The target is PCNPT3_07540, a small protein of the UPF0125 family from Alteromonadales. Its binding site combines the edge of a β-strand with a neighbouring surface of strands and loops, where hydrophobic side chains lie among polar and charged ones.

Target sequence: MSEMIDIEVVYGLPHKQVLLSVSVPEGSSIEQSLHLSGITQHFPQIIISEAKVGIFSRIEKLDYTLKAGDRIEIYRPLTADPKEMRKLRAAKMAQKNK

The starting design is a minibinder of 73 residues. Its N-terminal strand pairs with the target's strand through backbone hydrogen bonds, its third helix lies across the adjoining surface, and its first two helices add contacts on either side.

Starting binder sequence: HIRIFYAKNELEVIRAGLKAIKEALREKPSKVPKKVREQAELFFEKVKNGEYTDEVFIMAAGLYLEARAILDQ

In silico complex, binder last:
């Protein structure tokens, strides 16, 4: 009776971005699916219960029930290193200044 | 299944995302899912307006990796 749906998870730091394709049970929440995806194995700094997330640029709650084809986006910064935040700000300034 | 991109900085991710999704839309438009196309349009507007938030960075990363999956087929 278990139906599976295919979903994706994307996260990245400035030097590494990862897209995971996973199958999860129909009715899975974002939070359940992030645990099932293994994204924290690639980015151990992610604390799923505190993550800011969205589906195709729409901010969603962790208890949102996924639909097939959804892509979960994990937004930064969660526990960002101050050095990394400084780099992000510098890059934004460089682009804006031409 | 896993796709990874290694970039020098966040700006390179944004530029790569822009280039790759435009190429996918041009070369294989029927292979780009509707939700990805809609996000690409939002992404184009954010870049045009100089809005480089953390959300736009992740949007760029997602669009890049989706586009590579389409183009590499």
């Amino acid at each position: 009776m278990s139906e599976m749906i295919d979903i994706e998870v994307v996260y990245g730091l400035p030097h590494k971005q990862v897209l995971l394709s996973v199958s999860v049970p129909e009715g899975s929440s974002i939070e359940q699916s992030l645990h099932l995806s293994g994204i924290t194995q690639h980015f151990p700094q992610i604390i799923i219960s505190e993550a800011k997330v969205g589906i195709f640029s729409r901010i969603e709650k962790l208890d949102y029930t996924l639909k097939a084809g959804d892509r979960i986006e994990i937004y930064r910064p969660l526990t960002a290193d101050p050095k990394e935040m400084r780099k992000l700000r510098a890059a934004k300034m460089a682009q804006k200044n031409k | 299944h896993i796709r990874i991109f290694y970039a020098k900085n966040e700006l390179e991710v944004i530029r790569a995302g822009l280039k790759a999704i435009k190429e996918a839309l041009r070369e294989k438009p029927s292979k780009v899912p509707k939700k990805v196309r809609e996000q690409a349009e939002l992404f184009f507007e954010k870049v045009k307006n100089g809005e480089y938030t953390d959300e736009v960075f992740i949007m760029a990363a997602g669009l890049y990796l989706e586009a590579r999956a389409i183009l590499d087929q």

Every structure described here is a prediction, and every outcome is computed from those structures rather than measured. Each trial alters the binder and is compared with the current lead, which at first is the starting design.

Trial 1 makes the change K35R in the second helix, where Lys35 rests against the target's Phe56 and near its like-charged Arg58. The change is predicted to be deleterious. The variant has no reliably modelled position on the target, so its contacts cannot be read, but keeping the positive charge is evidently not enough.

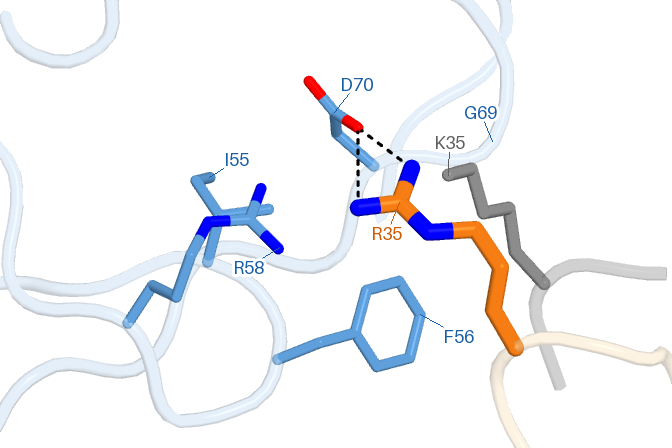
The K35R change beside target residues Phe56, Arg58 and Asp70, with the old side chain in gray, the new one in orange and the target's residues in blue. Only one of the repeated predictions is pictured each time, with dashes for its possible hydrogen bonds; some don't hold up in repeat predictions, and the text doesn't count them.

Trial 2 replaces the same lysine with a short, branched, uncharged residue, K35V. Predicted affinity is lower. Val35 still touches the target's Phe56, and the like-charge pairing is gone, so the contacts do not explain the loss. Taken with the arginine result, it suggests that the position suits lysine's slender, flexible chain.

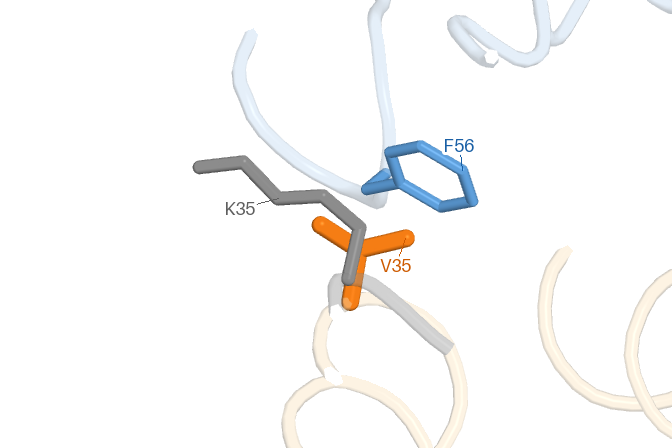
The K35V change beside the target's Phe56.

Trial 3 turns to the binder's strand with F5L. Phe5 meets the target's Gln17 both by packing and by a hydrogen bond between backbones. The change is predicted to be strongly deleterious, and no dependable complex emerges. Leucine offers the same backbone groups, so the flat ring probably helps to hold the strand in position, whether against the target or within the binder.

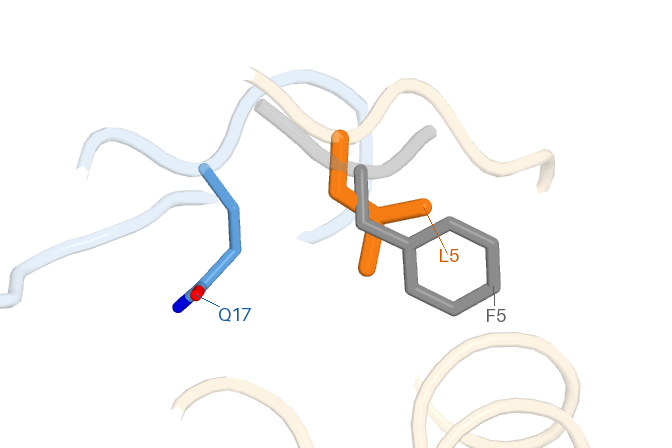
The F5L change next to the target's Gln17.

Trial 4 combines two loop changes, K8E and T53S. Lys8 hydrogen-bonds through its backbone to the target's His15, while Thr53 only grazes the target's Lys92. Together they are predicted to be neutral, and neither is kept. Glu8 brushes the target's Pro14 and Ser53 has no lasting contact. Tolerance of a charge reversal suggests that the side chain at position 8 contributes little.

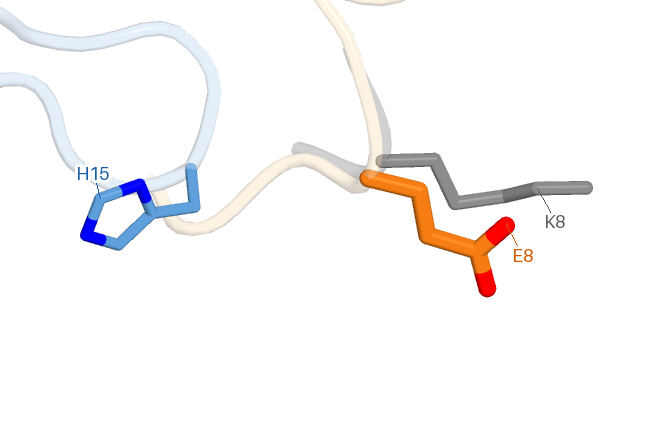
The K8E change near the target's His15.

Trial 5 introduces G62E in the third helix, where Gly62 makes only faint contact with the target's Val10 and Arg71. Predicted affinity is much lower, and the variant cannot be placed with confidence. A glutamate might in principle pair with that arginine, but the helix probably lies too close to the target to admit it. A glycine with little contact can matter for the room it leaves.

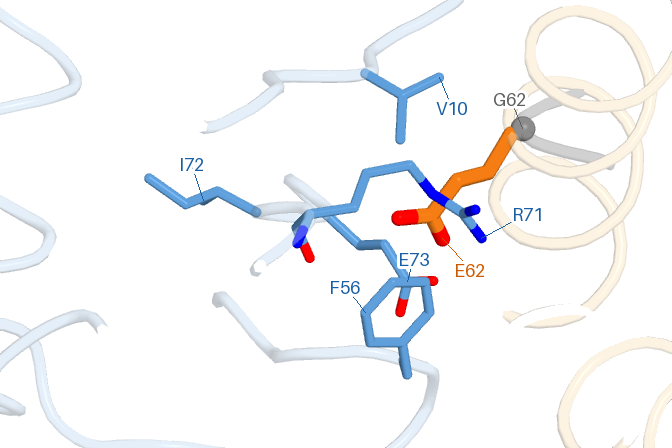
The G62E variant laid onto the earlier design's pose, with target residues Val10, Phe56, Arg71 and Glu73.

In trial 6, A7N alters the loop after the strand, where Ala7 shares a backbone hydrogen bond with the target's His15. The change is predicted to be deleterious. Asn7 keeps that bond and adds one to the target's Gln17, and the backbone of the binder's Gly62 gains one to the target's Arg71. However, the target's Arg76 loses both its salt bridge with the binder's Glu10 and its packing with the binder's Phe57, while the binder's Leu65 leaves the target's Val18. The new bonds seem to come at the cost of a poorer overall fit.

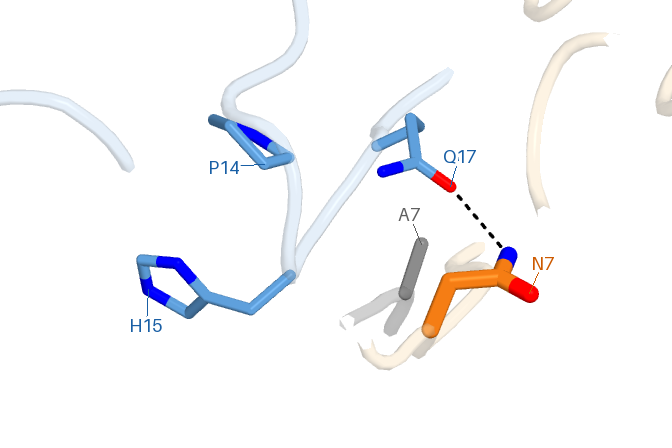
The A7N change among target residues Pro14, His15 and Gln17.

Trial 7 exchanges isomers with I58L. From the third helix, Ile58 presses against the target's Tyr11, Glu73 and Tyr75. Predicted affinity falls sharply, and the binding geometry becomes uncertain. Since size and hydrophobicity hardly change, the likely cause is shape: this patch appears to suit a side chain that branches next to the backbone.

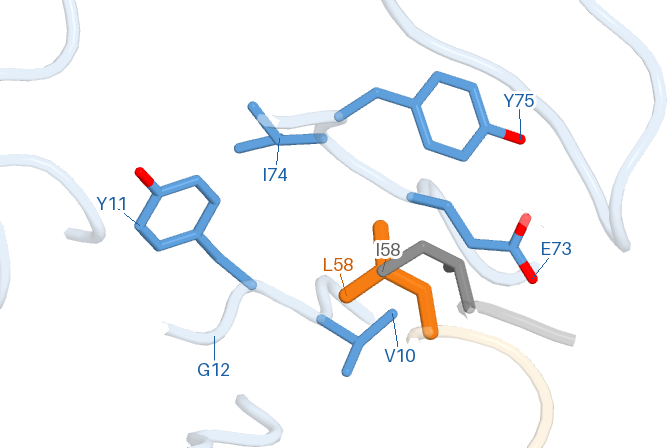
The I58L change facing target residues Tyr11, Glu73 and Tyr75.

Trial 8 tests E10D in the first helix. Glu10 lies against the target's Pro14 and forms a salt bridge with its Arg76. The result is a lower predicted affinity, with no trustworthy arrangement to inspect. Aspartate carries the same charge on a chain one methylene shorter, so it may be unable to reach the arginine while covering the proline.

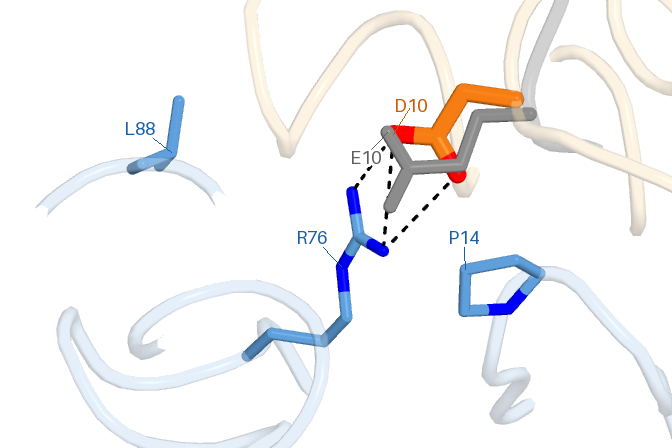
The E10D change with target residues Pro14, Arg76 and Leu88.

Trial 9 pairs F5L with R15Y. Phe5 sits on the target's Gln17, whereas Arg15, in the binder's first helix, has no persistent partner on the target. The pair is predicted to be strongly deleterious and gives no well-defined complex. F5L alone produces a large loss, so the tyrosine evidently fails to rescue it, although its own effect remains unknown.

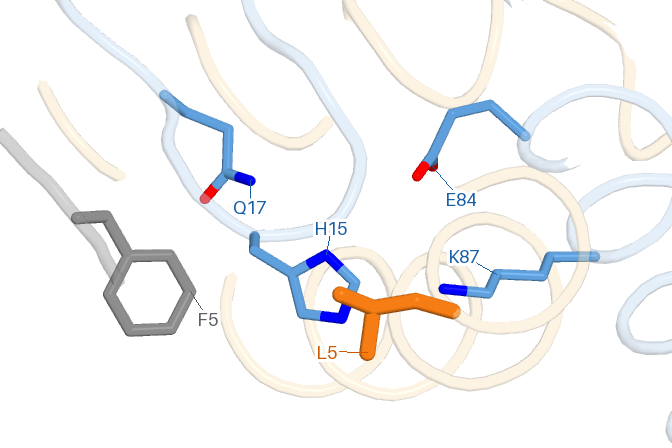
The F5L change, with the variant laid onto the earlier design's pose and target residues His15, Gln17, Glu84 and Lys87 drawn.

Trial 10 places an uncharged amide, through G62Q, where the glycine skims the target's Val10 and Arg71. Predicted affinity drops steeply, and the binder's placement is unresolved. Glutamine resembles glutamate in size but lacks its charge, which points to bulk as the difficulty they share.

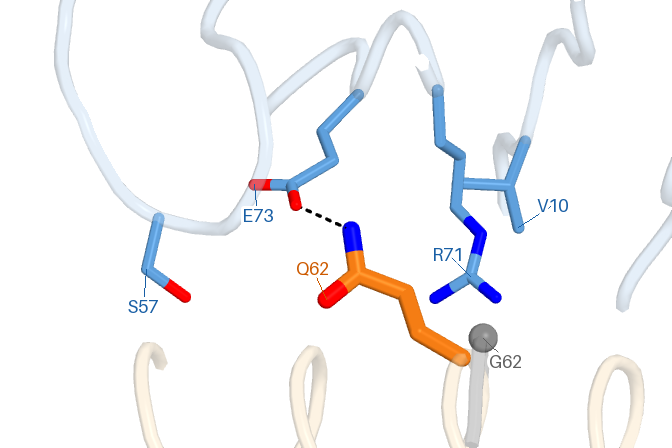
The G62Q change near target residues Val10, Ser57, Arg71 and Glu73.

Trial 11 makes D54Y in the loop before the third helix, where Asp54 leans on the target's Arg76. The change is predicted to be deleterious. The modelled complex is too uncertain to assign new contacts, though a large ring may be hard to accommodate beside this target loop.

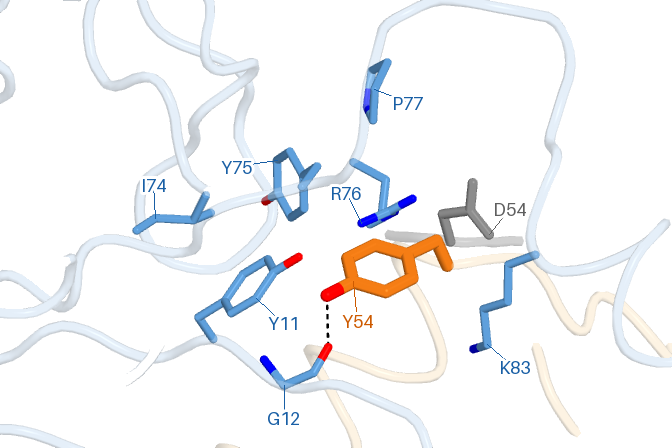
The D54Y change beside target residues Tyr75, Arg76 and Pro77.

Trial 12 applies L65I further along the third helix. Leu65 spans Gln17, Val18 and Leu19 on the target's strand. The variant has a much lower predicted affinity and no credible docked arrangement. Moving the branch toward the backbone plausibly spoils the fit across the strand, and isoleucine is also less favourable than leucine in a helix.

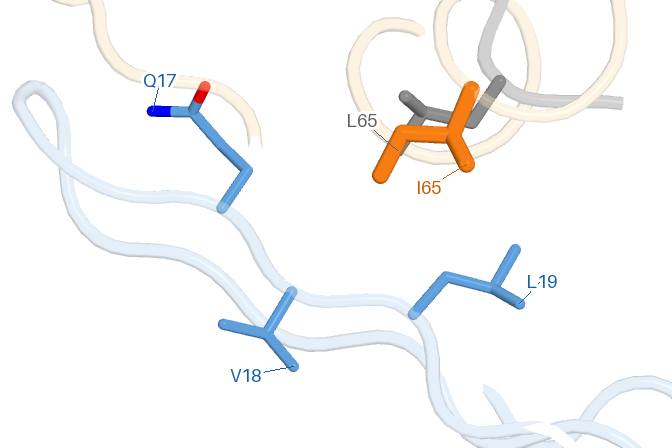
The L65I change against target residues Gln17, Val18 and Leu19.

Trial 13 combines D54V and F57L. Both original residues touch the target's Arg76, and Phe57 also covers its Gly12, Leu13, Pro14 and Gln17. Predicted affinity is lower. Val54 lies against the target's Tyr75 and Arg76, but Leu57 retains only a glancing contact with that arginine. Elsewhere, the binder's Ala7 gains a backbone hydrogen bond to the target's His15, and the binder's Tyr52 meets the target's Lys92. Loss of the broad aromatic contact is a plausible cause, although neither change is tested alone.

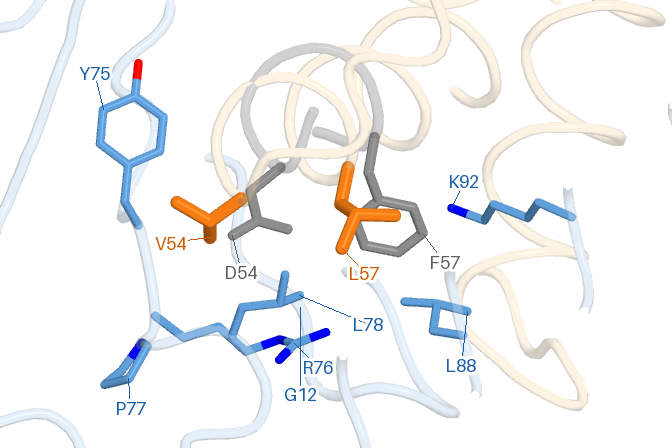
The F57L and D54V changes with target residues Gly12, Tyr75, Arg76 and Pro77.

Trial 14 trims Asp54, the neighbour of the target's Arg76, to a methyl side chain with D54A. The change is predicted to be neutral and is not retained. Ala54 touches the target's Leu78, while the binder's Phe57 loses contact with the target's Arg76. The carboxylate thus seems dispensable here, which suggests that lost charge does not explain the earlier results at this position.

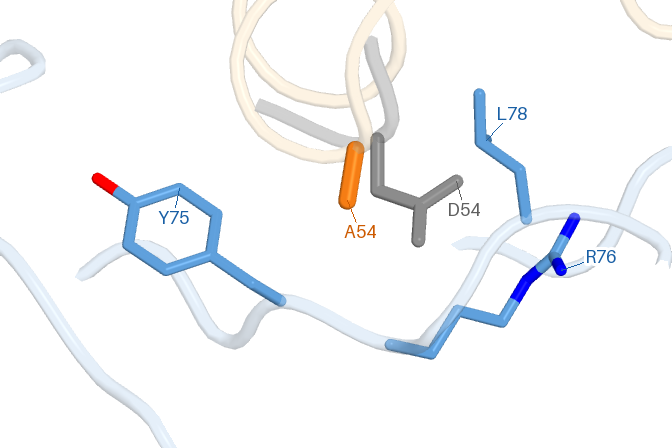
The D54A change, with the old binder laid onto the new pose beside target residues Tyr75, Arg76 and Leu78.

Trial 15 tests K8D at the loop position whose backbone bonds to the target's His15. Predicted affinity is essentially unchanged, and the starting design remains the current lead. Like the earlier glutamate, Asp8 just reaches the target's Pro14, supporting the inference that charge matters little at this position.

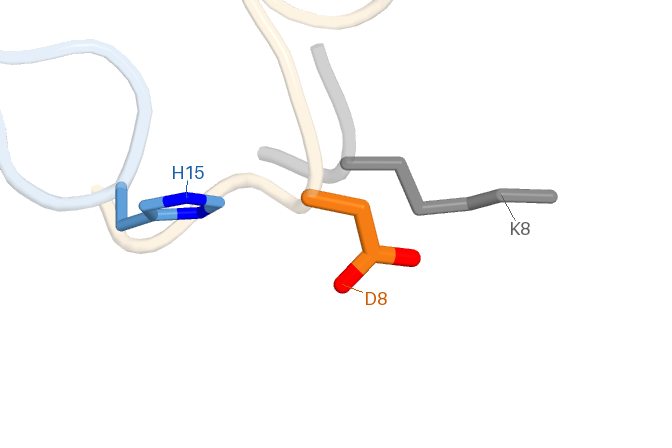
The K8D change near the target's His15.

Trial 16 reverses a charge at the start of the third helix with E55R. Glu55 forms a salt bridge with the target's Lys52 and rests on its Tyr75. The change is predicted to be strongly beneficial, and the variant becomes the current lead. Arg55 keeps the tyrosine contact, hydrogen-bonds to the backbone of the target's Ser57, and lies against both that serine and the target's Ile59. The binder's Glu66 also gains contact with the target's Leu19. Arginine's long chain and hydrogen-donating tip appear to be worth more than the original salt bridge, perhaps because surface ion pairs compete with water.

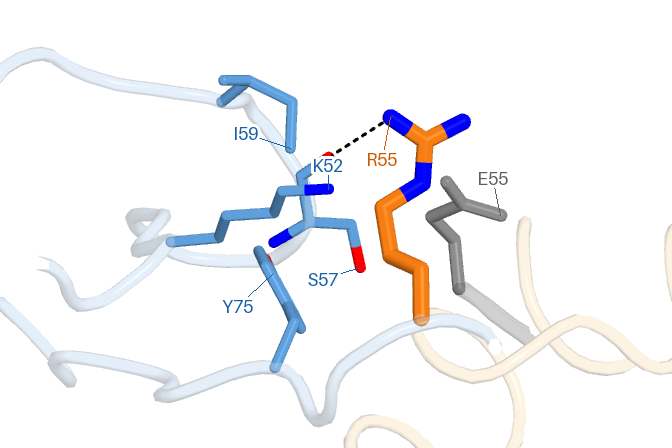
The E55R change among target residues Lys52, Ser57, Ile59 and Tyr75.

Trial 17 adds H1P at the binder's N-terminus, where His1 shares a backbone hydrogen bond with the target's Ser21. Predicted affinity is higher, so H1P joins E55R in the current lead. Pro1 preserves the bond and also nestles against the serine, although the contact between the binder's Glu66 and the target's Leu19 lapses. Proline often disrupts the middle of a strand, but at its very start the ring may add packing and limit fraying.

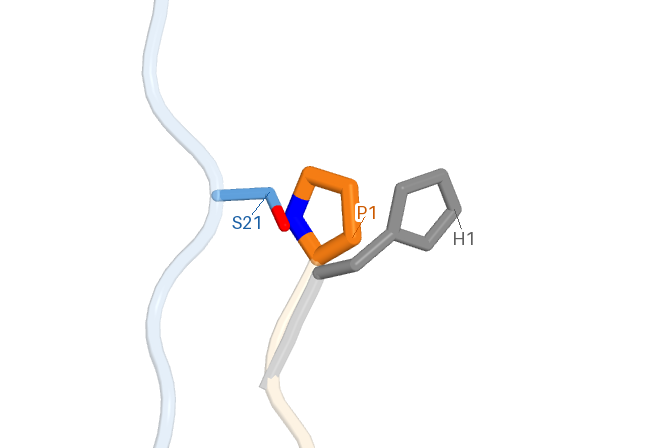
The H1P change beside the target's Ser21.

Trial 18 combines I2E and T53D. Ile2 packs against the target's Val18, Leu20 and His42, while Thr53 has no stable contact with the target. The pair is predicted to be beneficial, and both changes enter the current lead. Glu2 trades the hydrophobic packing for a hydrogen bond to the target's His42, and Asp53 still has no steady partner. Further away, the binder's Glu10 gains packing with the target's Leu78 and hydrogen bonds to the backbone and side chain of its Thr79, while the binder's Asp54 leaves the target's Arg76. Closer engagement of this target loop may explain the gain, but it cannot be assigned to either change alone.

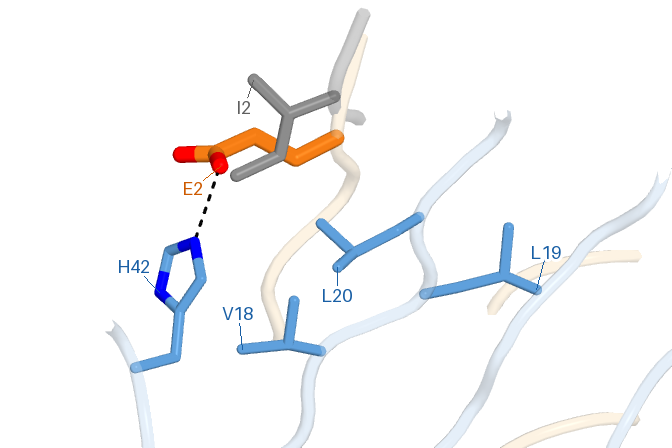
The I2E change with target residues Val18, Leu19, Leu20 and His42.

Trial 19 introduces two aromatic residues, Q39F and G62Y. Gln39, in the second helix, touches the target's Phe56 and hydrogen-bonds to its Ser57, Arg71 and Glu73. Gly62 lightly contacts the target's Val10, Leu19 and Arg71. Predicted affinity is much lower, and the current lead stands. Phe39 touches the same residues as the glutamine but makes none of its hydrogen bonds, while Tyr62 presses on the glycine's neighbours and bonds to the arginine.

The binder's Arg3 gains a salt bridge with the target's Glu8 and packing with its Leu19, and the binder's Phe5 gains packing with the target's Gln17. Against this, the binder's Lys8, Arg55 and Leu65 lose contacts with the target's His15, Ile59 and Gln17, respectively. Both the missing polar network and crowding at position 62 could contribute, and the trial does not separate them.

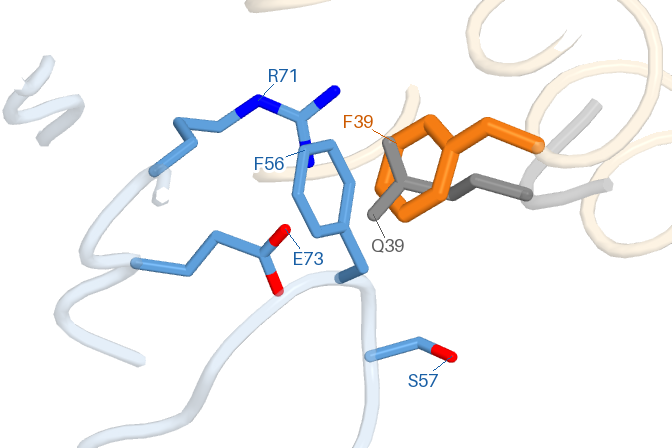
The Q39F change among target residues Phe56, Ser57, Arg71 and Glu73.

The best design overall is the lead from trial 18, which carries H1P, I2E, T53D and E55R. Its interface is modelled with confidence, and its predicted affinity is much higher than that of the starting design.

Final binder sequence: PERIFYAKNELEVIRAGLKAIKEALREKPSKVPKKVREQAELFFEKVKNGEYDDRVFIMAAGLYLEARAILDQ

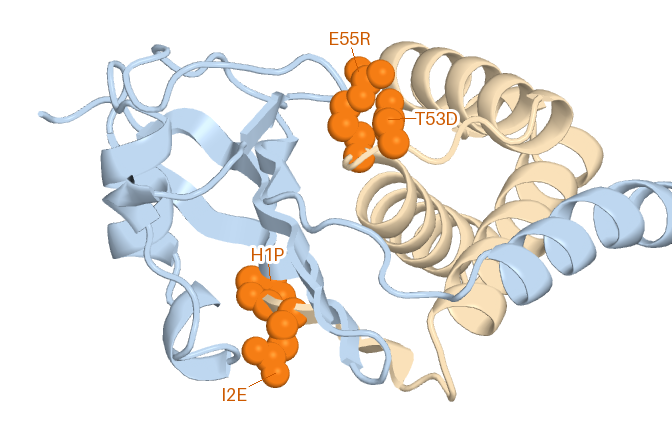
The whole final complex, with the target in pale blue, the binder in pale orange and the side chains that differ from the start as orange spheres.

The predictions favour a binder that pairs its backbone with the target's stretch from His15 to Ser21 and lays a closely fitted helix alongside. On the binder's strand, they prefer phenylalanine to leucine at position 5 and proline to histidine at position 1, while glutamate at position 2 is supported only together with aspartate at 53. On the third helix, they favour Arg55 reaching the target's Ser57 and Ile59, Ile58 against the target's Tyr11 and Tyr75, and Leu65 across the target's strand. Glycine is preferred at position 62, and the broad ring of the binder's Phe57 is probably worth keeping.

Around this core, the predictions favour a full-length glutamate at binder position 10 for the target's Arg76 and the loop that follows, lysine at 35, and, less certainly, a hydrogen-bonding glutamine at 39. Position 8 accepts either charge, and position 54 tolerates alanine. The changes to avoid are bulk at 62, tyrosine at 54, asparagine at 7, and exchanges between leucine and isoleucine at 58 and 65. On this surface, predicted affinity seems to depend more on a side chain's exact shape and reach than on its general chemical class.